# Nanobody design against Schistosomatidae MAD2A

The target is the mitotic spindle assembly checkpoint protein MAD2A from Schistosomatidae.

Target sequence: MSTETSSSISLKGSAELLTDYFFYALNSILYQRGIYPSASFKQNIKYDLSVLVTTDENLIKYLNVILNQVKNWLEDGSVHRLALIIKSVKTDEVLERWQFDMTTEKTDTSNSVGTKSLAQIQSEIQGVIRQIVASNTFLPVLNSSCTFELLVYADRNANVPTSWEETGPQFIVNSTEIKLRSISTTLHRVDHTVSYKRSI

Starting nanobody, numbered sequentially along the chain: QVQLVESGGGLVQAGGSLRLSCTASGRTDFIHRMAWFRQAPGKEREFLATVLWLSGGTYYMDSVKGRFTISRDKGKNTVYLQMDSLKPEDTAVYYCTARSFFSSGKDYWGQGTQVTVSS

Backbone model:
Amino acid sequence: MSTETSSSISLKGSAELLTDYFFYALNSILYQRGIYPSASFKQNIKYDLSVLVTTDENLIKYLNVILNQVKNWLEDGSVHRLALIIKSVKTDEVLERWQFDMTTEKTDTSNSVGTKSLAQIQSEIQGVIRQIVASNTFLPVLNSSCTFELLVYADRNANVPTSWEETGPQFIVNSTEIKLRSISTTLHRVDHTVSYKRSI
Amino acid sequence: QVQLVESGGGLVQAGGSLRLSCTASGRTDFIHRMAWFRQAPGKEREFLATVLWLSGGTYYMDSVKGRFTISRDKGKNTVYLQMDSLKPEDTAVYYCTARSFFSSGKDYWGQGTQVTVSS
């Protein structure tokens, strides 16, 4: 019995592929939005694209701590959202939010014939990264010093590392929302939204 | 957890200078910014300046801009406040703070160092 299967990618493989993508997506946002000096990034080749990656060892360590935990939660289905929020240093106001909404896609045993190749998944990743690279064309200029925070939204019963602190929701007052392209590994789906404060 | 120890306070004449230091220990590899505040007797705590730990970007309140300079030494986990052209109005307890990437909305605080500017 010869069939195409979407189950050729494992749950661990899907989680690893997505957390690798998140690393490059977050780096691209931090670069494009000017959160860190452009000189502190180096070019890498990933997904047949030139992408920018931070050279700051402490930032790399921070991103890896977050993303290793997200990977574990993707494997057990307990994570729902990763958000990068950009805040004014002066006012502590949230100015911009990049939101990655994660869902587990059910694979019924009867209809897994239509498969998605790794190349198709990487093409979807390329599409979102290209939108991030172009983001300065559709987002307002960040005029003052900004910082960022990463927020992870998981089930109440998820195993949360002891060094992590809970926070309440952080909304942008009078925001505009832009929906970006989605990614699916067949096991997980990521929907992307960027929101920003309107200037009037 | 991060612990902060300030030093360099003392008595100085008006027009003089002081340099404060604050050294962080503990879980310092996740500090994302450090800052200085002050509190004069009977007054509310006042933010003065901040440095973003990874980028080195700085921000100053207008009341101290041009007179105070914040800087950092990542290798020593130390932030400095160089205070020049000191006035009697600068007399206060000066506090160092740090904010971690993991402590959203909460700052770690030092115990403070007294600065007294005589006329």

All structures and effects on binding are computed predictions, untested by experiment.

## F to Y at position 101, S to N at position 103

Together, these CDR3 changes are predicted to impair binding. In the starting design, F101 rests against target Y62 and F148, while S103 grazes target E165. The variant cannot be placed reliably, so its contacts offer no explanation. The starting design remains the parent.

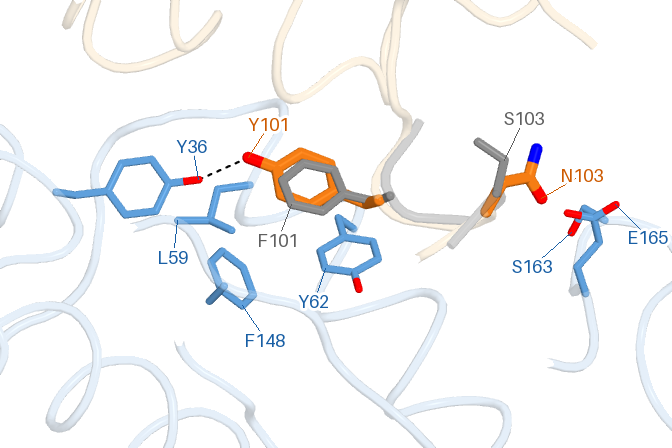
F to Y at position 101 and S to N at position 103, with old side chains gray, new ones orange and target residues, including Y62, F148 and E165, blue. Only one of the repeated predictions is pictured each time, with dashes for its possible hydrogen bonds; a bond that most other predictions lack is treated as absent in the text.

## L to F at position 54, S to G at position 55

This CDR2 pair is predicted to be beneficial and is carried forward. Like the leucine, F54 lies against target Y36, D56 and L59. G55 gives up the serine's packing on target Y36 and only brushes P37, and binder H32 loses its hydrogen bond to target T147. The larger ring may fill this largely hydrophobic patch well enough to compensate, though neither change is tested alone.

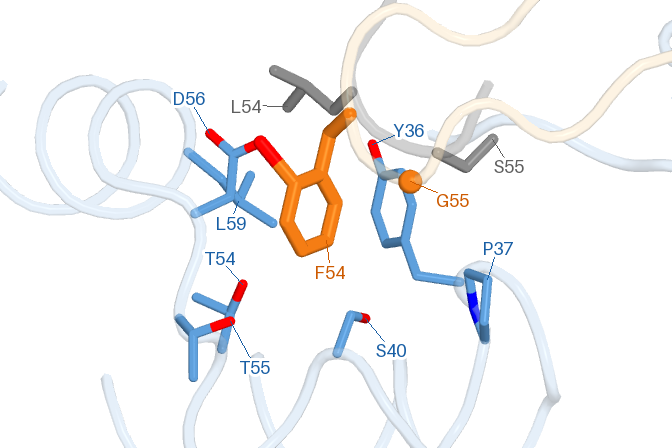
L to F at position 54 and S to G at position 55, near target Y36, P37, D56 and L59.

## F to L at position 102, S to N at position 103

With these CDR3 changes, the design is expected to be a weaker binder, and the parent stands. F102 nestles among target Y62, V65, I66 and W164, whereas leucine only skims S163, W164 and E165. N103 packs against target E165, and binder F30 and S104 gain packing, but apparently too little to replace the ring.

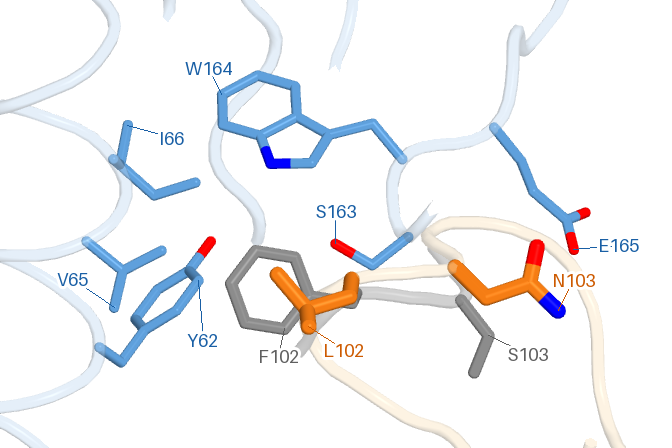
F to L at position 102 and S to N at position 103, near target Y62, W164 and E165.

## F to L at position 54, F to M at position 102

Replacing both rings is predicted to be deleterious, so neither change is kept. L54 holds the same target neighbours and adds N58. M102 still reaches target Y62 and W164 but loses V65 and I66 on the helix. Poorer filling of either hydrophobic patch could account for the result.

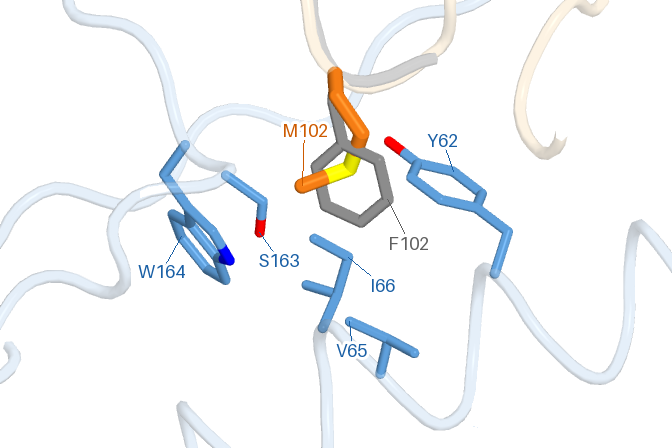
F to M at position 102, near target Y62, V65, I66 and W164.

## S to F at position 104, G to T at position 105

Enlarging these adjacent CDR3 residues is predicted to impair binding severely, and the parent is retained. S104 hydrogen-bonds to target E149 and Q170, and G105 lightly touches target K87 and E149. The variant has no dependable pose, so crowding of the loop is only a guess.

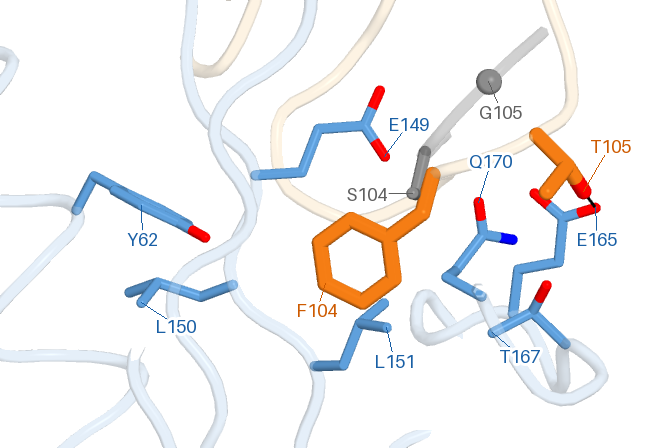
S to F at position 104 and G to T at position 105, near target E149, L151 and Q170.

## S to P at position 104

Proline here is predicted to improve binding, giving a new parent. It trades the serine's hydrogen bonds for packing against target E149, L151 and T167, plus a backbone hydrogen bond to T167. Binder R33 and K106 gain hydrogen bonds to the target backbone at V89 and E166, respectively. Proline restricts backbone motion and may steady CDR3 while offering a compact nonpolar surface.

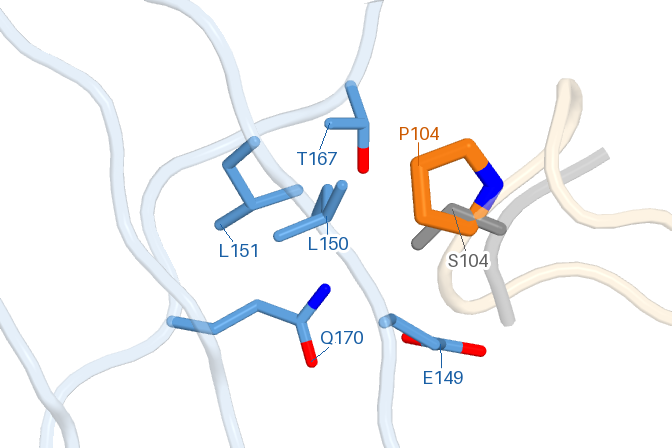
S to P at position 104, near target E149, L151, T167 and Q170.

## G to N at position 57, G to D at position 105

This step, spanning CDR2 and CDR3, is predicted to be deleterious and is dropped. Where G57 has no lasting contact, N57 meets target P37 and hydrogen-bonds to the I35 backbone. D105 exchanges the glycine's backbone hydrogen bond to target E149 for bonds to T167 and G168. Binder K74 gains a salt bridge to target D56, but P104 loses its packing on target E149 and L151, suggesting that CDR3 shifts off that strand.

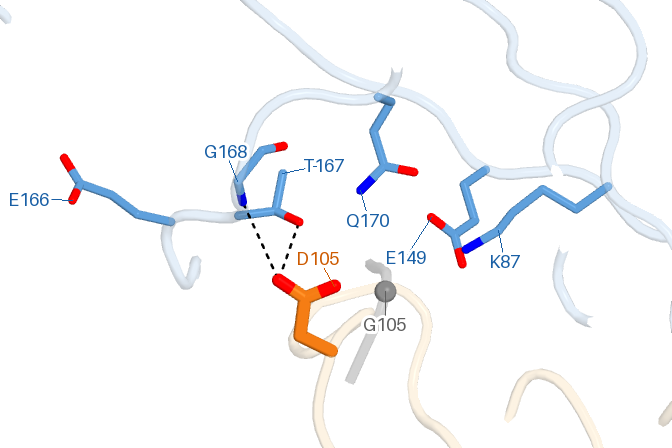
G to D at position 105, near target E149, T167 and G168.

## H to Q at position 32, G to D at position 105

Pairing the aspartate with this CDR1 change is expected to give a weaker binder, leaving the parent in place. Q32 hydrogen-bonds to the backbone of target F148, which H32 only grazes. D105 again bonds to target T167 and G168, while binder R99 loses its salt bridge to target E149, P104 leaves target L151 and R33 releases target V89. These losses plausibly outweigh the new bonds.

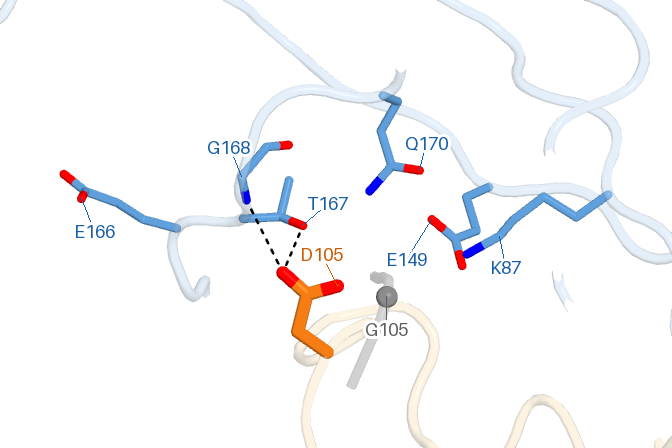
G to D at position 105, beside target K87, E149, T167 and G168.

## F to E at position 30, P to Y at position 104

The prediction for this pair is strongly deleterious, and it is discarded. In the parent, F30 of CDR1 leans on target K61 and Y62, and P104 on target E149, L151 and T167. Putting charge and bulk in their place may disrupt both patches, but no reliable pose is available to check.

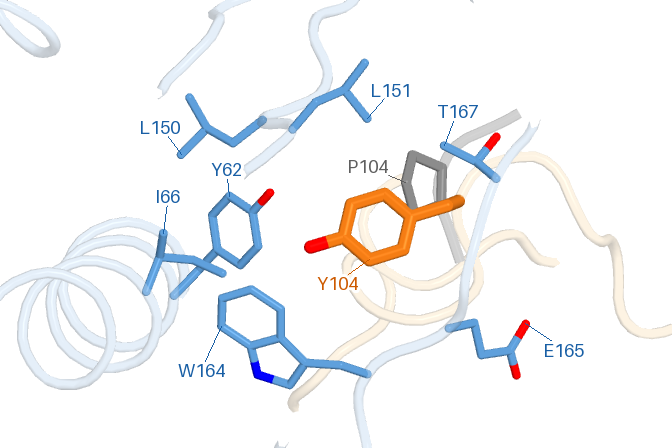
P to Y at position 104, near target L151, W164 and T167.

## G to D at position 105

On its own, the aspartate is predicted to impair binding greatly, so glycine stays. D105 hydrogen-bonds to target T167 and Q170, but the backbone bond to target E149 disappears. So do the links from binder R99, P104 and K106 to target E149, L151 and E166, respectively. An acidic side chain may be both too large and unfavourably charged beside target E149.

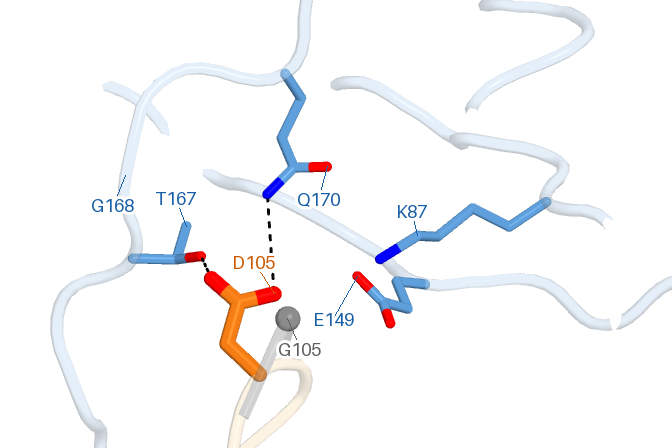
G to D at position 105, near target E149, T167 and Q170.

## Y to T at position 59, G to V at position 105

A much weaker binder is expected from these changes, and neither is kept. Y59 in CDR2 covers target V89 and K90, which threonine may be too short to do, and valine may strain the loop where G105 bonds to target E149. Without a trustworthy pose, both ideas remain conjecture.

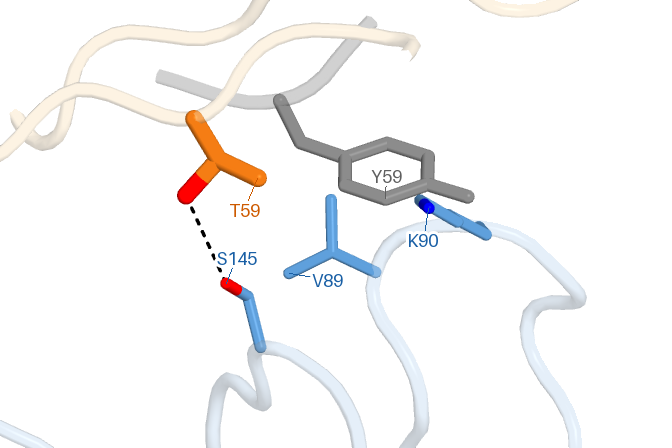
Y to T at position 59, near target V89, K90 and S145.

## S to N at position 103

Taken alone, this change is predicted to be deleterious, and serine is retained. Both residues pack against target E165, so the local contact does not explain the outcome. Elsewhere, binder Y108 loses its hydrogen bond to target E165 and binder T50 parts from target V89, hinting at an indirect effect.

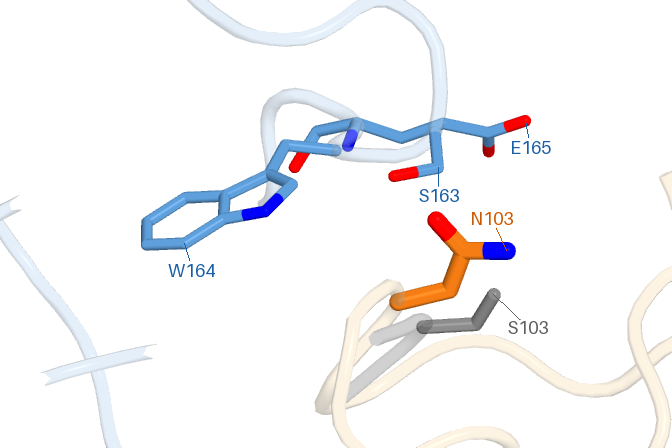
S to N at position 103, near target S163, W164 and E165.

## Y to K at position 59, P to V at position 104

This combination is predicted to impair binding sharply and is set aside. Lysine would bring positive charge to where Y59 meets target K90, and valine lacks the backbone constraint of proline beside target L151. The variant's placement is too uncertain to support either explanation.

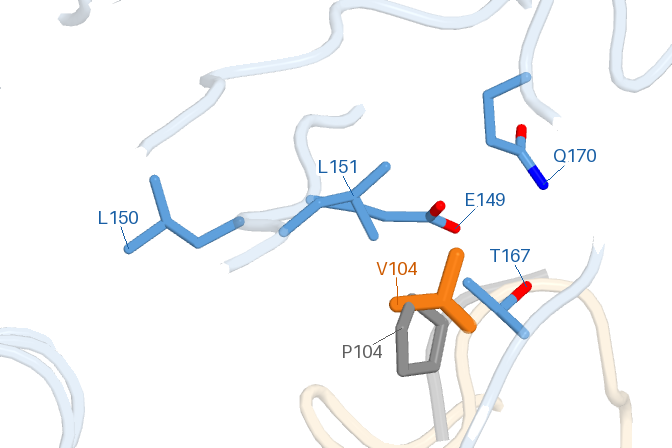
P to V at position 104, near target E149, L151 and T167.

## F to Q at position 30, S to D at position 103

The resulting design is expected to be a far weaker binder than the parent, which stands. Glutamine removes the ring that lies on target K61 and Y62, and aspartate could repel target E165. Again, no credible pose shows what happens.

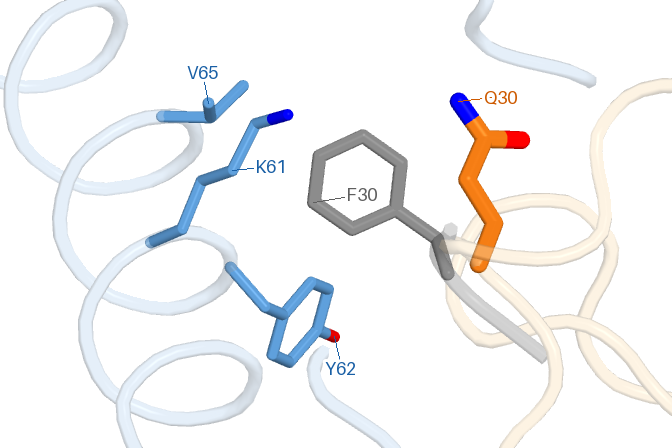
F to Q at position 30, near target K61, Y62 and V65.

## P to F at position 104

Phenylalanine here is predicted to be deleterious, so proline stays. F104 keeps the contacts with target L151 and T167 and reaches I66, W164 and E165, but leaves E149. The wider reach brings no net gain, which suggests that loop shape or the fit against target E149 matters more.

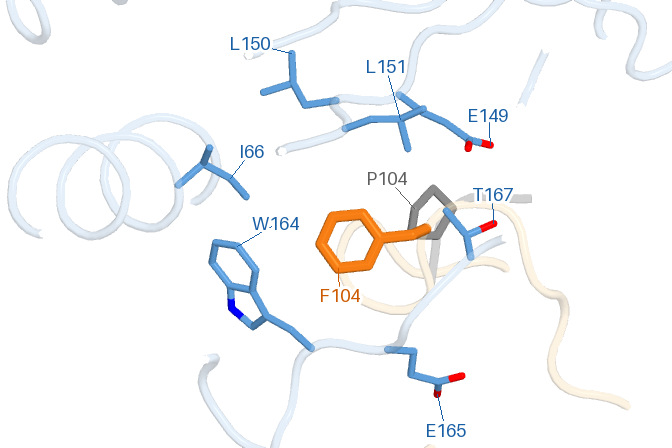
P to F at position 104, near target I66, E149, L151 and W164.

## G to N at position 57, F to H at position 101

These changes are predicted to improve binding, and both are carried forward. N57 only brushes target P37. H101 loses the phenylalanine's contact with target L59 but stays against Y62 and F148 and adds a backbone hydrogen bond to Y62. Binder H32 and F54 gain packing on target E149 and F148, respectively, while binder T50 and K106 lose contacts. The smaller ring may let neighbouring loops settle closer, although the credit cannot be assigned to either change.

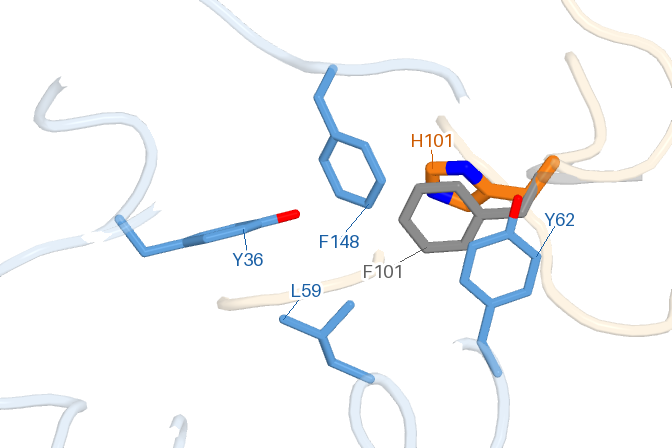
F to H at position 101, near target Y36, L59, Y62 and F148.

## The combined changes at positions 54, 55, 57, 101 and 104

The best design carries F54, G55, N57, H101 and P104. It has a confidently modelled interface and is expected to be a much stronger binder than the starting nanobody.

Final sequence: QVQLVESGGGLVQAGGSLRLSCTASGRTDFIHRMAWFRQAPGKEREFLATVLWFGGNTYYMDSVKGRFTISRDKGKNTVYLQMDSLKPEDTAVYYCTARSHFSPGKDYWGQGTQVTVSS

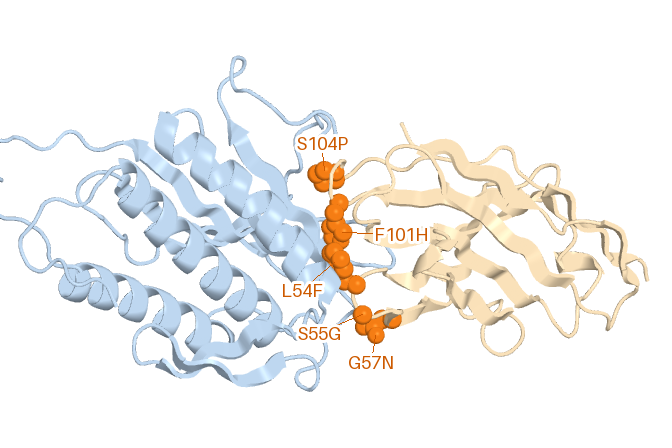
The whole complex, with the target pale blue, the binder pale orange and side chains that differ from the start as orange spheres.

The predictions favour aromatic side chains along the target helix from N58 to I66. Binder F30 covers target K61, Y62 and V65, F54 bridges the helix to target Y36 and F148, and F102 bridges it to target W164. Designs replacing any of these rings fare worse, though always with another change present. Histidine is accommodated at binder position 101, against target Y62 and F148.

Along the target strand bearing E149 and L151, the models prefer a compact CDR3 with S103, P104 and G105. Binder R99 supports it through salt bridges to target D92 and E149, while binder Y59 covers target V89 nearby. The clearest things to avoid are asparagine at 103, phenylalanine at 104 and especially aspartate at 105, where new hydrogen bonds are not predicted to repay the lost hold on target E149.